Interviewer: A phenylalanine on a helix of acylphosphatase, our target, sits surrounded by aromatic rings from an antibody Fv.

The target's sequence is: MKTRLHAYISGRVQGVAFRFFAQHEARVLGLTGWVSNLYDGRVEVVAEGEREQLEQFLAELKKGPRLARVEKVEITWEEFRDEFLEFSVEYSGY

The starting Fv is: VH: QVQLVQSGAEVKKPGSSVKVSCKASGYTFTDYGISWVRQAPGQGLEYLGYIFAEYGFKNYNDKFKGRVTITADKSTSTAYMELSSLRSEDTAVYYCARSNPDDLDSALAVWGQGTMVTVSS VL: DVVMTQSPLSLPVTLGQPASISCRSSQSLLRSLGNDYLYWFQQRPGQSPRRLIYKASDRDSGVPDRFSGSGSGTDFTLKISRVEAEDVGVYYCMQYVQDKYTFGQGTKLEIK

Folding the sequences together gives this model.
């Protein structure tokens, strides 16, 4: 069953290649969506795909890449919209 | 010590391609990205793009879209930049530099020695 | 795209005197936690660029304390308190916002 994961990741998560890590993991799991650095220091992720694959993705986000320290992951499960063609790294302009 | 060693000078004809290598040592290659910057004779610095080899993430300066390809070989700790459809204005010194776009402190802190590419008929 | 504008482009200086180089960005470089994504590089004749300053004001290891960076947002300055012969070269500011590096035009510092 397809759904949407919306996550906010806090900690030492910017400047540690988190967005590149997330894109890699999402592509391996066949997920679409995006990841972005937020002005407040968090990483924001939206991913769509099968619930089982999104659960695995969430587990990876909670670990983070080697140099990260993930302190908190806030999530919301949302309605699948088939909104994305790939999983992209997005830039958030301030 | 951290080092980036680039391939030697190249002389090319217009319309051809050049591929410059950048071999990294003294650190864990997959922890950082490699950026490419060029400098035409008597001119300033110009960013071309970068690669983060561990995850295959790439970013290119739109100015060079379609002409620049950046790759990496994790097994040899080597990054490559290929520029196609060469023109005389592509004559420049090409530099690699270690970077991590997500890390304010590491951006372009270490540079290779440069590779002169001359495009002439 | 962010445009970086340096001033002056040519800077003749007497040995032992101060030097000041201005850099202006077309967009604010100020990011979360109060950090500016602004960098300064020195390129001595015949050499690769060398980073001097990161985050607008933080000096790299091994960079003499006569070099200082200041400014925030869109206006930044590199100062050399007492110019030495080894300071001859071209100085570049650079921004890193939106996953792109763009450089200023460069300022050529020469000894009069």
């Amino acid at each position: 069953m397809k759904t949407r994961l919306h996550a906010y990741i806090s900690g030492r998560v910017q400047g540690v290649a988190f967005r590149f890590f997330a894109q890699h993991e999402a592509r391996v799991l066949g997920l679409t969506g995006w990841v972005s650095n937020l002005y407040d220091g968090r990483v924001e992720v939206v991913a769509e795909g099968e619930r089982e694959q999104l659960e695995q993705f969430l587990a990876e986000l909670k670990k983070g890449p080697r140099l990260a320290r993930v302190e908190k992951v806030e999530i919301t499960w949302e309605e699948f919209r088939d909104e994305f063609l790939e999983f992209s790294v997005e830039y958030s302009g301030y | 010590q951290v080092q980036l060693v680039q391939s030697g000078a190249e002389v090319k004809k217009p319309g051809s391609s050049v591929k410059v290598s950048c071999k990294a040592s003294g650190y864990t290659f997959t922890d950082y990205g490699i950026s490419w910057v060029r400098q035409a004779p008597g001119q300033g610095l110009e960013y071309l793009g970068y690669i983060f080899a561990e995850y295959g993430f790439k970013n290119y300066n739109d100015k060079f879209k379609g002409r620049v390809t950046i790759t990496a070989d994790k097994s040899t700790s080597t990054a490559y930049m290929e520029l196609s459809s060469l023109r005389s204005e592509d004559t420049a010194v090409y530099y690699c530099a270690r970077s991590n776009p997500d890390d304010l402190d590491s951006a372009l802190a270490v540079w290779g020695q440069g590779t002169m590419v001359t495009v002439s008929s | 795209d962010v445009v970086m504008t340096q001033s002056p482009l040519s800077l003749p200086v007497t040995l032992g005197q101060p030097a000041s180089i201005s850099c202006r960005s077309s967009q604010s470089l100020l990011r979360s936690l109060g950090n500016d994504y602004l960098y300064w590089f020195q390129q001595r004749p015949g050499q690769s660029p060398r980073r001097l300053i990161y985050k607008a004001s933080d000096r790299d290891s091994g960079v003499p304390d006569r070099f200082s960076g200041s400014g925030s947002g869109t206006d930044f300055t590199l100062k050399i308190s007492r110019v030495e012969a080894e300071d001859v070269g071209v100085y570049y500011c650079m921004q890193y916002v939106q996953d792109k590096y763009t450089f200023g035009q460069g300022t050529k510092l020469e000894i009069k």

How should we read what follows?

Designer: Every structure and binding outcome here comes from computation, not measurement. Numbering runs sequentially along each chain, without an antibody scheme. Binder residues are marked heavy-chain or light-chain, and that phenylalanine is the target's F20.

Interviewer: Heavy-chain P101, in CDR-H3, rests against F20. True or false: relative to the starting design, P101D would favor binding.

Designer: True, and the predicted gain is large. The aspartate still touches F20, reaches target A17 and forms a salt bridge with target R19. Heavy-chain D102 trades its A17 contact for a hydrogen bond to target N37, and light-chain S32 bonds to the backbone of target D40. Another negative charge beside the arginine probably drives the gain. This candidate becomes the current lead.

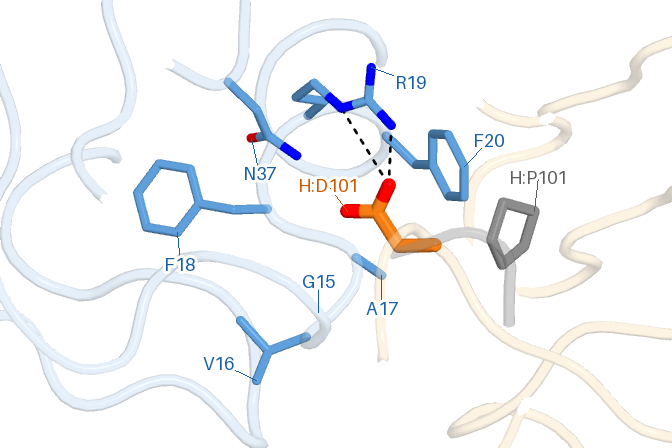
Heavy-chain P101D is shown with the old side chain gray, the new one orange, and target residues including A17, R19 and F20 blue. Throughout, dashed lines are the polar contacts of just the one model drawn; the text goes by what most predictions agree on, which may be fewer bonds.

Interviewer: Light-chain Q98, in CDR-L3, lies against target Y91. With Q98V, would the complex be more or less stable?

Designer: Much less stable, by prediction. Valine only grazes Y91, likely because the short, branched side chain lacks glutamine's reach. The glutamine stays.

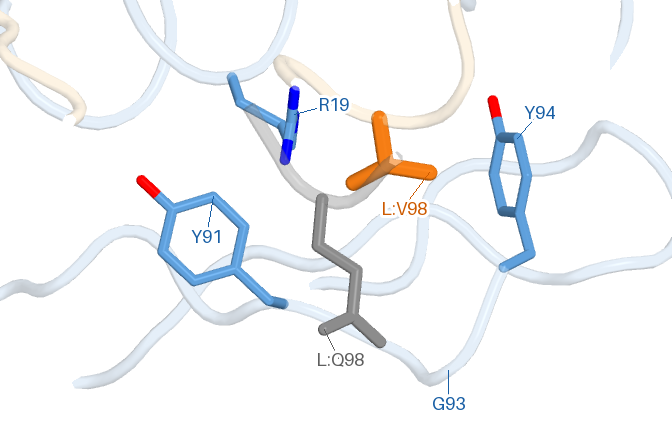
Light-chain Q98V is shown with target R19, Y91 and Y94.

Interviewer: Heavy-chain F52, in CDR-H2, contacts target A17 and F20. Is binding lost with F52T?

Designer: Yes, predicted binding declines sharply. No reliable arrangement of the complex emerges, so I can't describe new contacts. Presumably a small, polar threonine cannot cover the nonpolar patch that the ring covers.

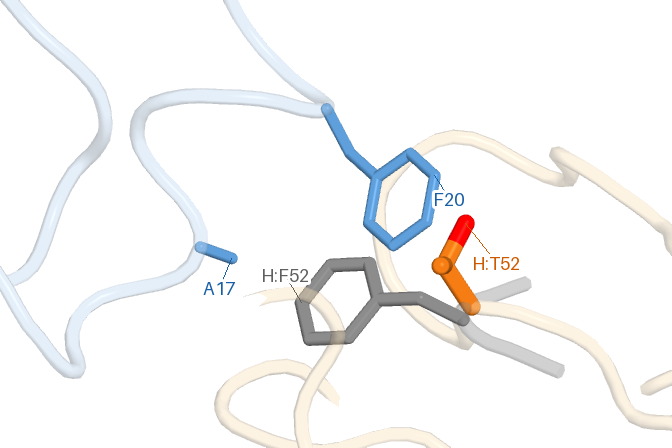
Heavy-chain F52T is shown with target A17 and F20.

Interviewer: Light-chain V97, in CDR-L3, has no lasting contact with the target. True or false: relative to the current lead, V97F would favor binding.

Designer: True, the prediction improves. The phenylalanine reaches target Y94, and that aromatic packing seems to outweigh losing the hydrogen bond from light-chain S32 to target D40. The change is carried forward with heavy-chain P101D.

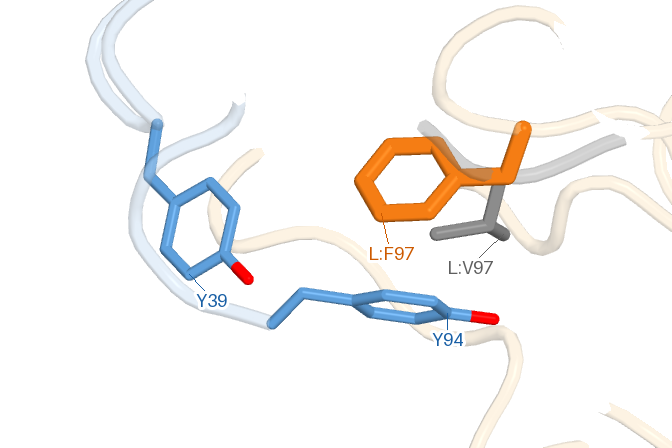
Light-chain V97F is shown with target Y39 and Y94.

Interviewer: Heavy-chain D105, in CDR-H3, also makes no consistent contact. If D105E went in, would the complex be more or less stable?

Designer: More stable, as modelled, although the glutamate makes no consistent contact either. Heavy-chain D101 gains a backbone-to-backbone hydrogen bond with target G15, while light-chain S32 leaves target Y39. The loop may settle differently, but no direct contact explains the gain. This change joins the current lead.

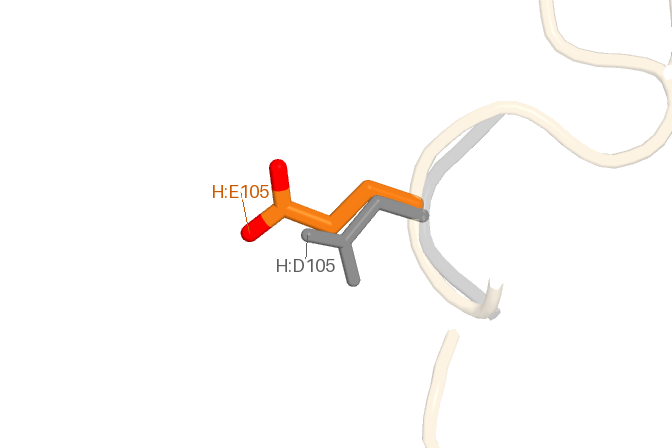
Heavy-chain D105E is shown with no target residue close enough to draw.

Interviewer: Heavy-chain D101 now bonds to the target's G15 backbone, touches A17 and F20, and pairs with R19. Is binding lost with D101E?

Designer: Yes, computed binding declines. Glutamate keeps the salt bridge and F20 but loses G15 and A17. Heavy-chain Y55 also leaves A17, and light-chain R31 leaves target Y94. Since the charge is the same, the extra methylene probably spoils a close fit. Aspartate stays.

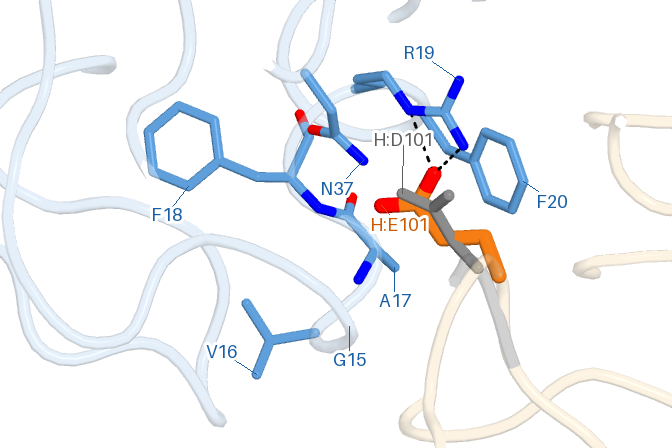
Heavy-chain D101E is shown with target G15, A17, R19 and F20.

Interviewer: Heavy-chain F57, in CDR-H2, sits against target F20 and V89. True or false: F57W would favor binding over the current lead.

Designer: False; it is predicted to disfavor binding strongly. Tryptophan keeps F20 but loses V89, and the antibody shifts on the target. Heavy-chain Y55 and D101 come off target A17, and light-chain R31 off target Y94. The double ring may be too bulky for this spot.

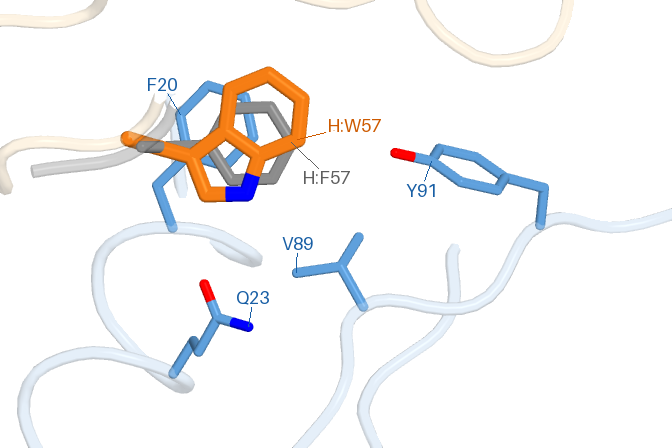
Heavy-chain F57W is shown with target F20, Q23, V89 and Y91.

Interviewer: Heavy-chain N100, in CDR-H3, hydrogen-bonds to the backbone of target G15. Would N100L make the complex more or less stable?

Designer: About equally stable, in the prediction. Leucine settles against target G15 and V16, but the hydrogen bond goes, as does the one from heavy-chain D101 to G15. New packing appears to offset lost polar bonds, and the current lead keeps asparagine.

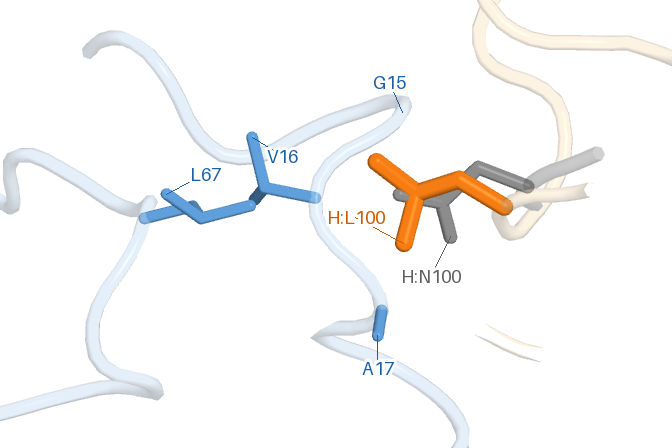
Heavy-chain N100L is shown with target G15, V16, A17 and L67.

Interviewer: Heavy-chain Y55, in CDR-H2, spreads across target A17, F20, F21, H24 and P65. Is binding lost with Y55V?

Designer: Yes, binding is expected to decline. Valine retains only F20 and H24, and heavy-chain D101 loses its backbone bond to target G15. Such a broad surface likely needs a large side chain to span it.

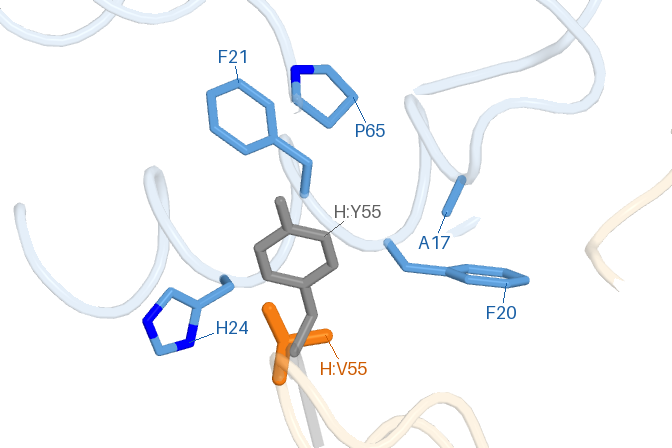
Heavy-chain Y55V is shown with target A17, F20, F21, H24 and P65.

Interviewer: Heavy-chain T28, in CDR-H1, hydrogen-bonds to target R66. True or false: relative to the current lead, T28E would favor binding.

Designer: False; predicted binding is essentially unaffected. Glutamate could pair with an arginine, but here it hardly meets R66. That suggests the original hydrogen bond contributes little, and a nearby opposite charge doesn't guarantee a salt bridge. Threonine stays.

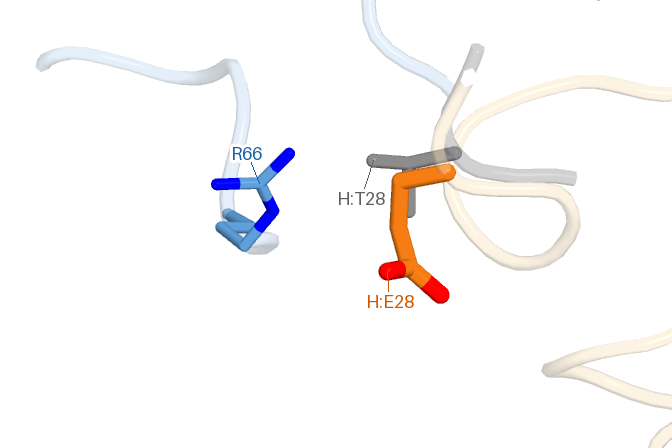
Heavy-chain T28E is shown with target R66.

Interviewer: Heavy-chain A107, in CDR-H3, has no persistent target contact. With A107T, would the complex be more or less stable?

Designer: Less stable, as computed. Threonine doesn't engage the target either, yet contacts disappear elsewhere: heavy-chain Y32 with target L67, the heavy-chain D101 backbone with target G15, and light-chain R31 with target Y94. The branched side chain might disturb the loop's shape, though that is only an inference.

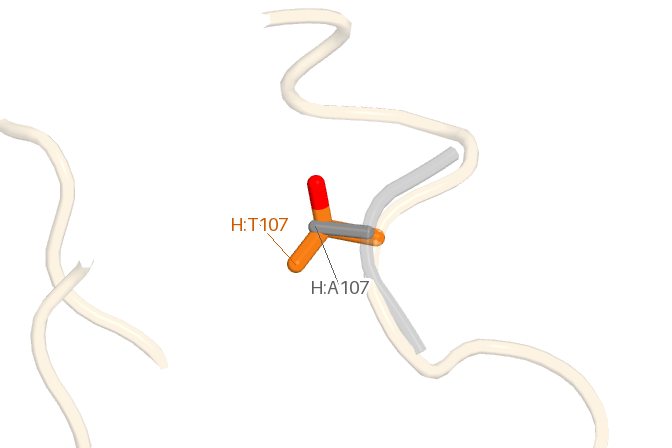
Heavy-chain A107T is shown with no target residue near enough to include.

Interviewer: Back to heavy-chain F57 and its contacts with target F20 and V89. Is binding lost with F57I?

Designer: Yes, modelled binding falls steeply. Isoleucine touches F20 but misses V89. Light-chain S32 regains target Y39, but heavy-chain Y55 loses target A17 and P65, and heavy-chain D101 loses its bond to target G15. Being hydrophobic is apparently not enough without the ring's shape.

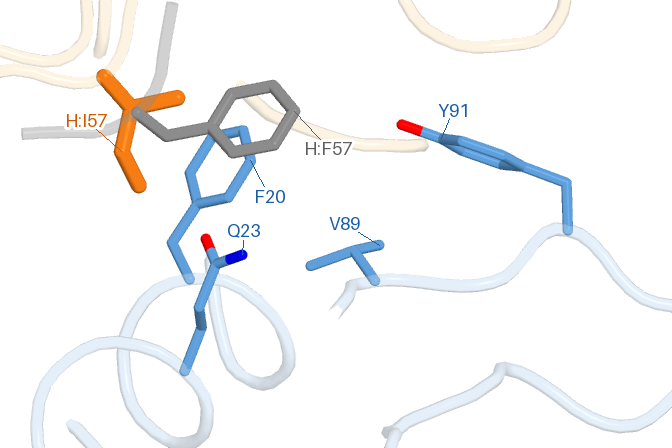
Heavy-chain F57I is shown with target F20, Q23, V89 and Y91.

Interviewer: Heavy-chain D102, in CDR-H3, has a salt bridge to target R19 and a hydrogen bond to target N37. True or false: D102I would favor binding over the current lead.

Designer: False; the prediction is far worse. Isoleucine leans on R19 but can make neither polar interaction, which is probably the main cost. Heavy-chain Y32 also loses target L67, and heavy-chain Y55 loses target A17 and P65.

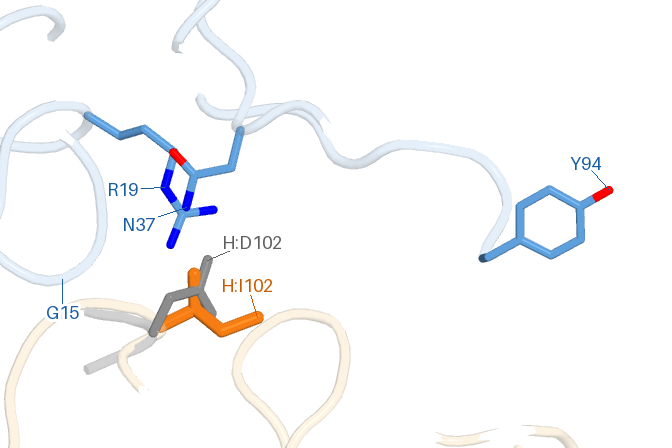
Heavy-chain D102I is shown with target G15, R19, N37 and Y94.

Interviewer: Its neighbor, heavy-chain D103, lies against target G15. If D103K went in, would the complex be more or less stable?

Designer: Far less stable by prediction, with no trustworthy placement of the antibody to read contacts from. A long, positive lysine may be unwelcome near target R12, or it may upset this acidic loop.

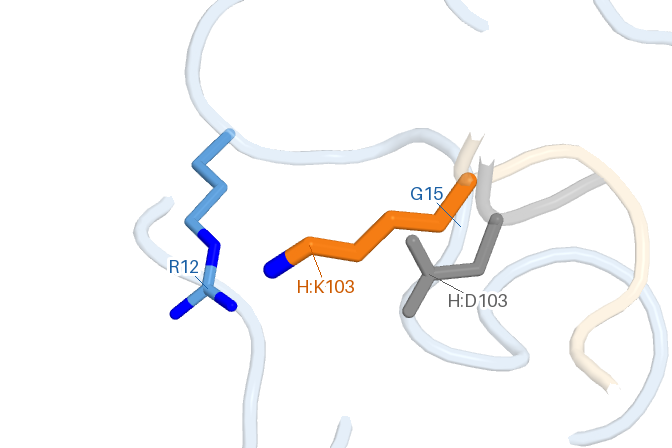
Heavy-chain D103K is shown with target R12 and G15.

Interviewer: Heavy-chain F57 still spans target F20 and V89 in the current lead. Is binding lost with F57Y?

Designer: No, it's predicted to be preserved. Tyrosine keeps both contacts, likely because it has the same six-membered ring. Its hydroxyl adds a hydrogen bond to target Y91 without a clear benefit, perhaps because it must give up water to do so. Phenylalanine stays.

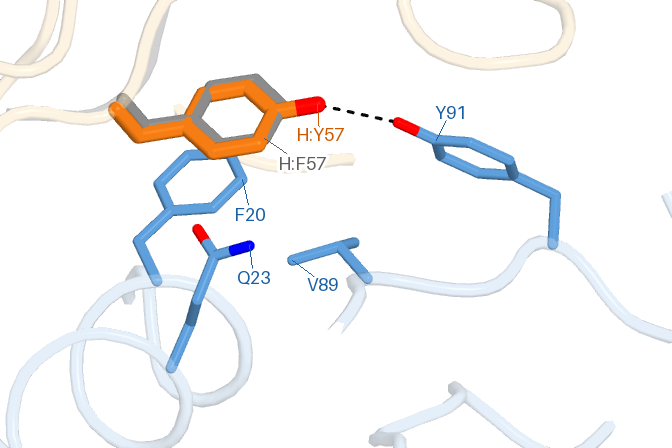
Heavy-chain F57Y is shown with target F20, Q23, V89 and Y91.

Interviewer: Take that same ring on target F20 and V89. True or false: heavy-chain F57M would favor binding.

Designer: False; it would greatly weaken predicted binding. Methionine touches target F20 and Q23 but not V89, and the surrounding contacts change as they do with isoleucine. Tryptophan, isoleucine and methionine all lose V89, which suggests that bridging F20 and V89 is this position's job.

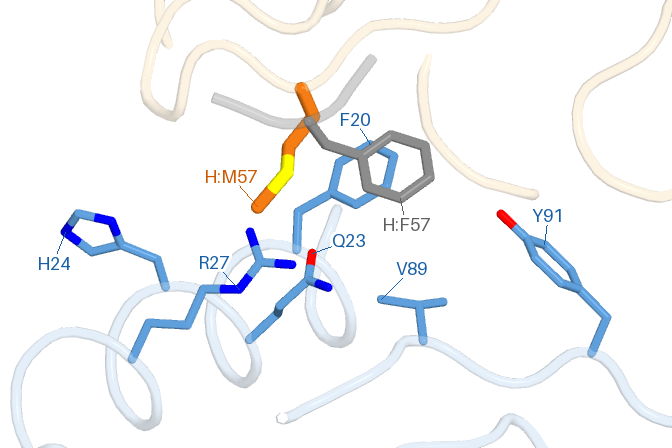
Heavy-chain F57M is shown with target residues including F20, Q23 and V89.

Interviewer: Light-chain L33, in CDR-L1, makes a backbone-to-backbone hydrogen bond with target Y39 and rests on target D40 and G41. Would L33D make the complex more or less stable?

Designer: Less stable, as modelled. The aspartate holds no lasting contact, light-chain S32 loses its hydrogen bond to target Q14, and heavy-chain Y32 leaves target L67. Repulsion from D40 may push the binder's loop away, costing even the backbone bond.

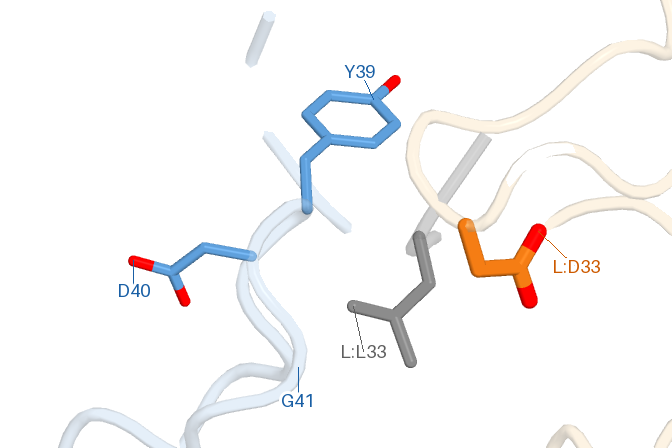
Light-chain L33D is shown with target Y39, D40 and G41.

Interviewer: Which candidate comes out best overall?

Designer: The one with heavy-chain P101D/D105E and light-chain V97F, which is predicted to bind far better than the starting design.

Its sequence is: VH: QVQLVQSGAEVKKPGSSVKVSCKASGYTFTDYGISWVRQAPGQGLEYLGYIFAEYGFKNYNDKFKGRVTITADKSTSTAYMELSSLRSEDTAVYYCARSNDDDLESALAVWGQGTMVTVSS VL: DVVMTQSPLSLPVTLGQPASISCRSSQSLLRSLGNDYLYWFQQRPGQSPRRLIYKASDRDSGVPDRFSGSGSGTDFTLKISRVEAEDVGVYYCMQYFQDKYTFGQGTKLEIK

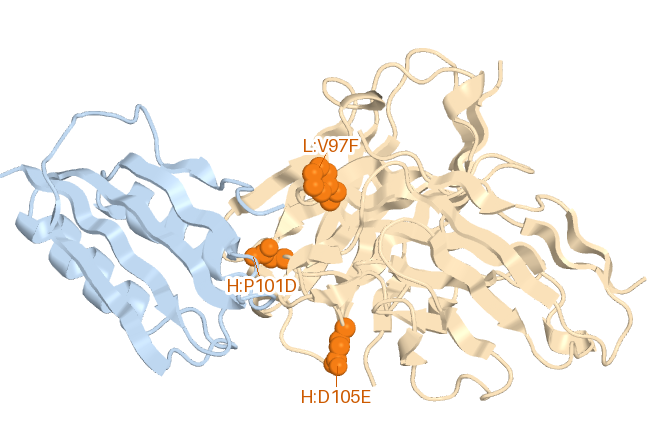
The whole final complex is shown with the target pale blue, the binder pale orange, and the side chains that differ from the start as orange spheres.

Interviewer: So what does this target want from a binder?

Designer: The predictions favor aromatic rings around target F20: phenylalanine at heavy-chain 52, tyrosine at 55, and either of those at 57. Beside target R19 they favor aspartates at heavy-chain 101 and 102, with length mattering as well as charge at 101. They also prefer glutamate at heavy-chain 105, apparently for indirect reasons.

On the light-chain side, they favor phenylalanine at 97 against target Y94, glutamine at 98 against target Y91, and leucine at 33 against the target's Y39 to G41 loop. Heavy-chain 28 and 100 each tolerate the replacement tried.

They argue against shrinking the aromatics, putting a bulkier or nonaromatic side chain at heavy-chain 57, and removing the acid at heavy-chain 102. They likewise disfavor lysine at heavy-chain 103, threonine at heavy-chain 107, and a negative charge facing target D40.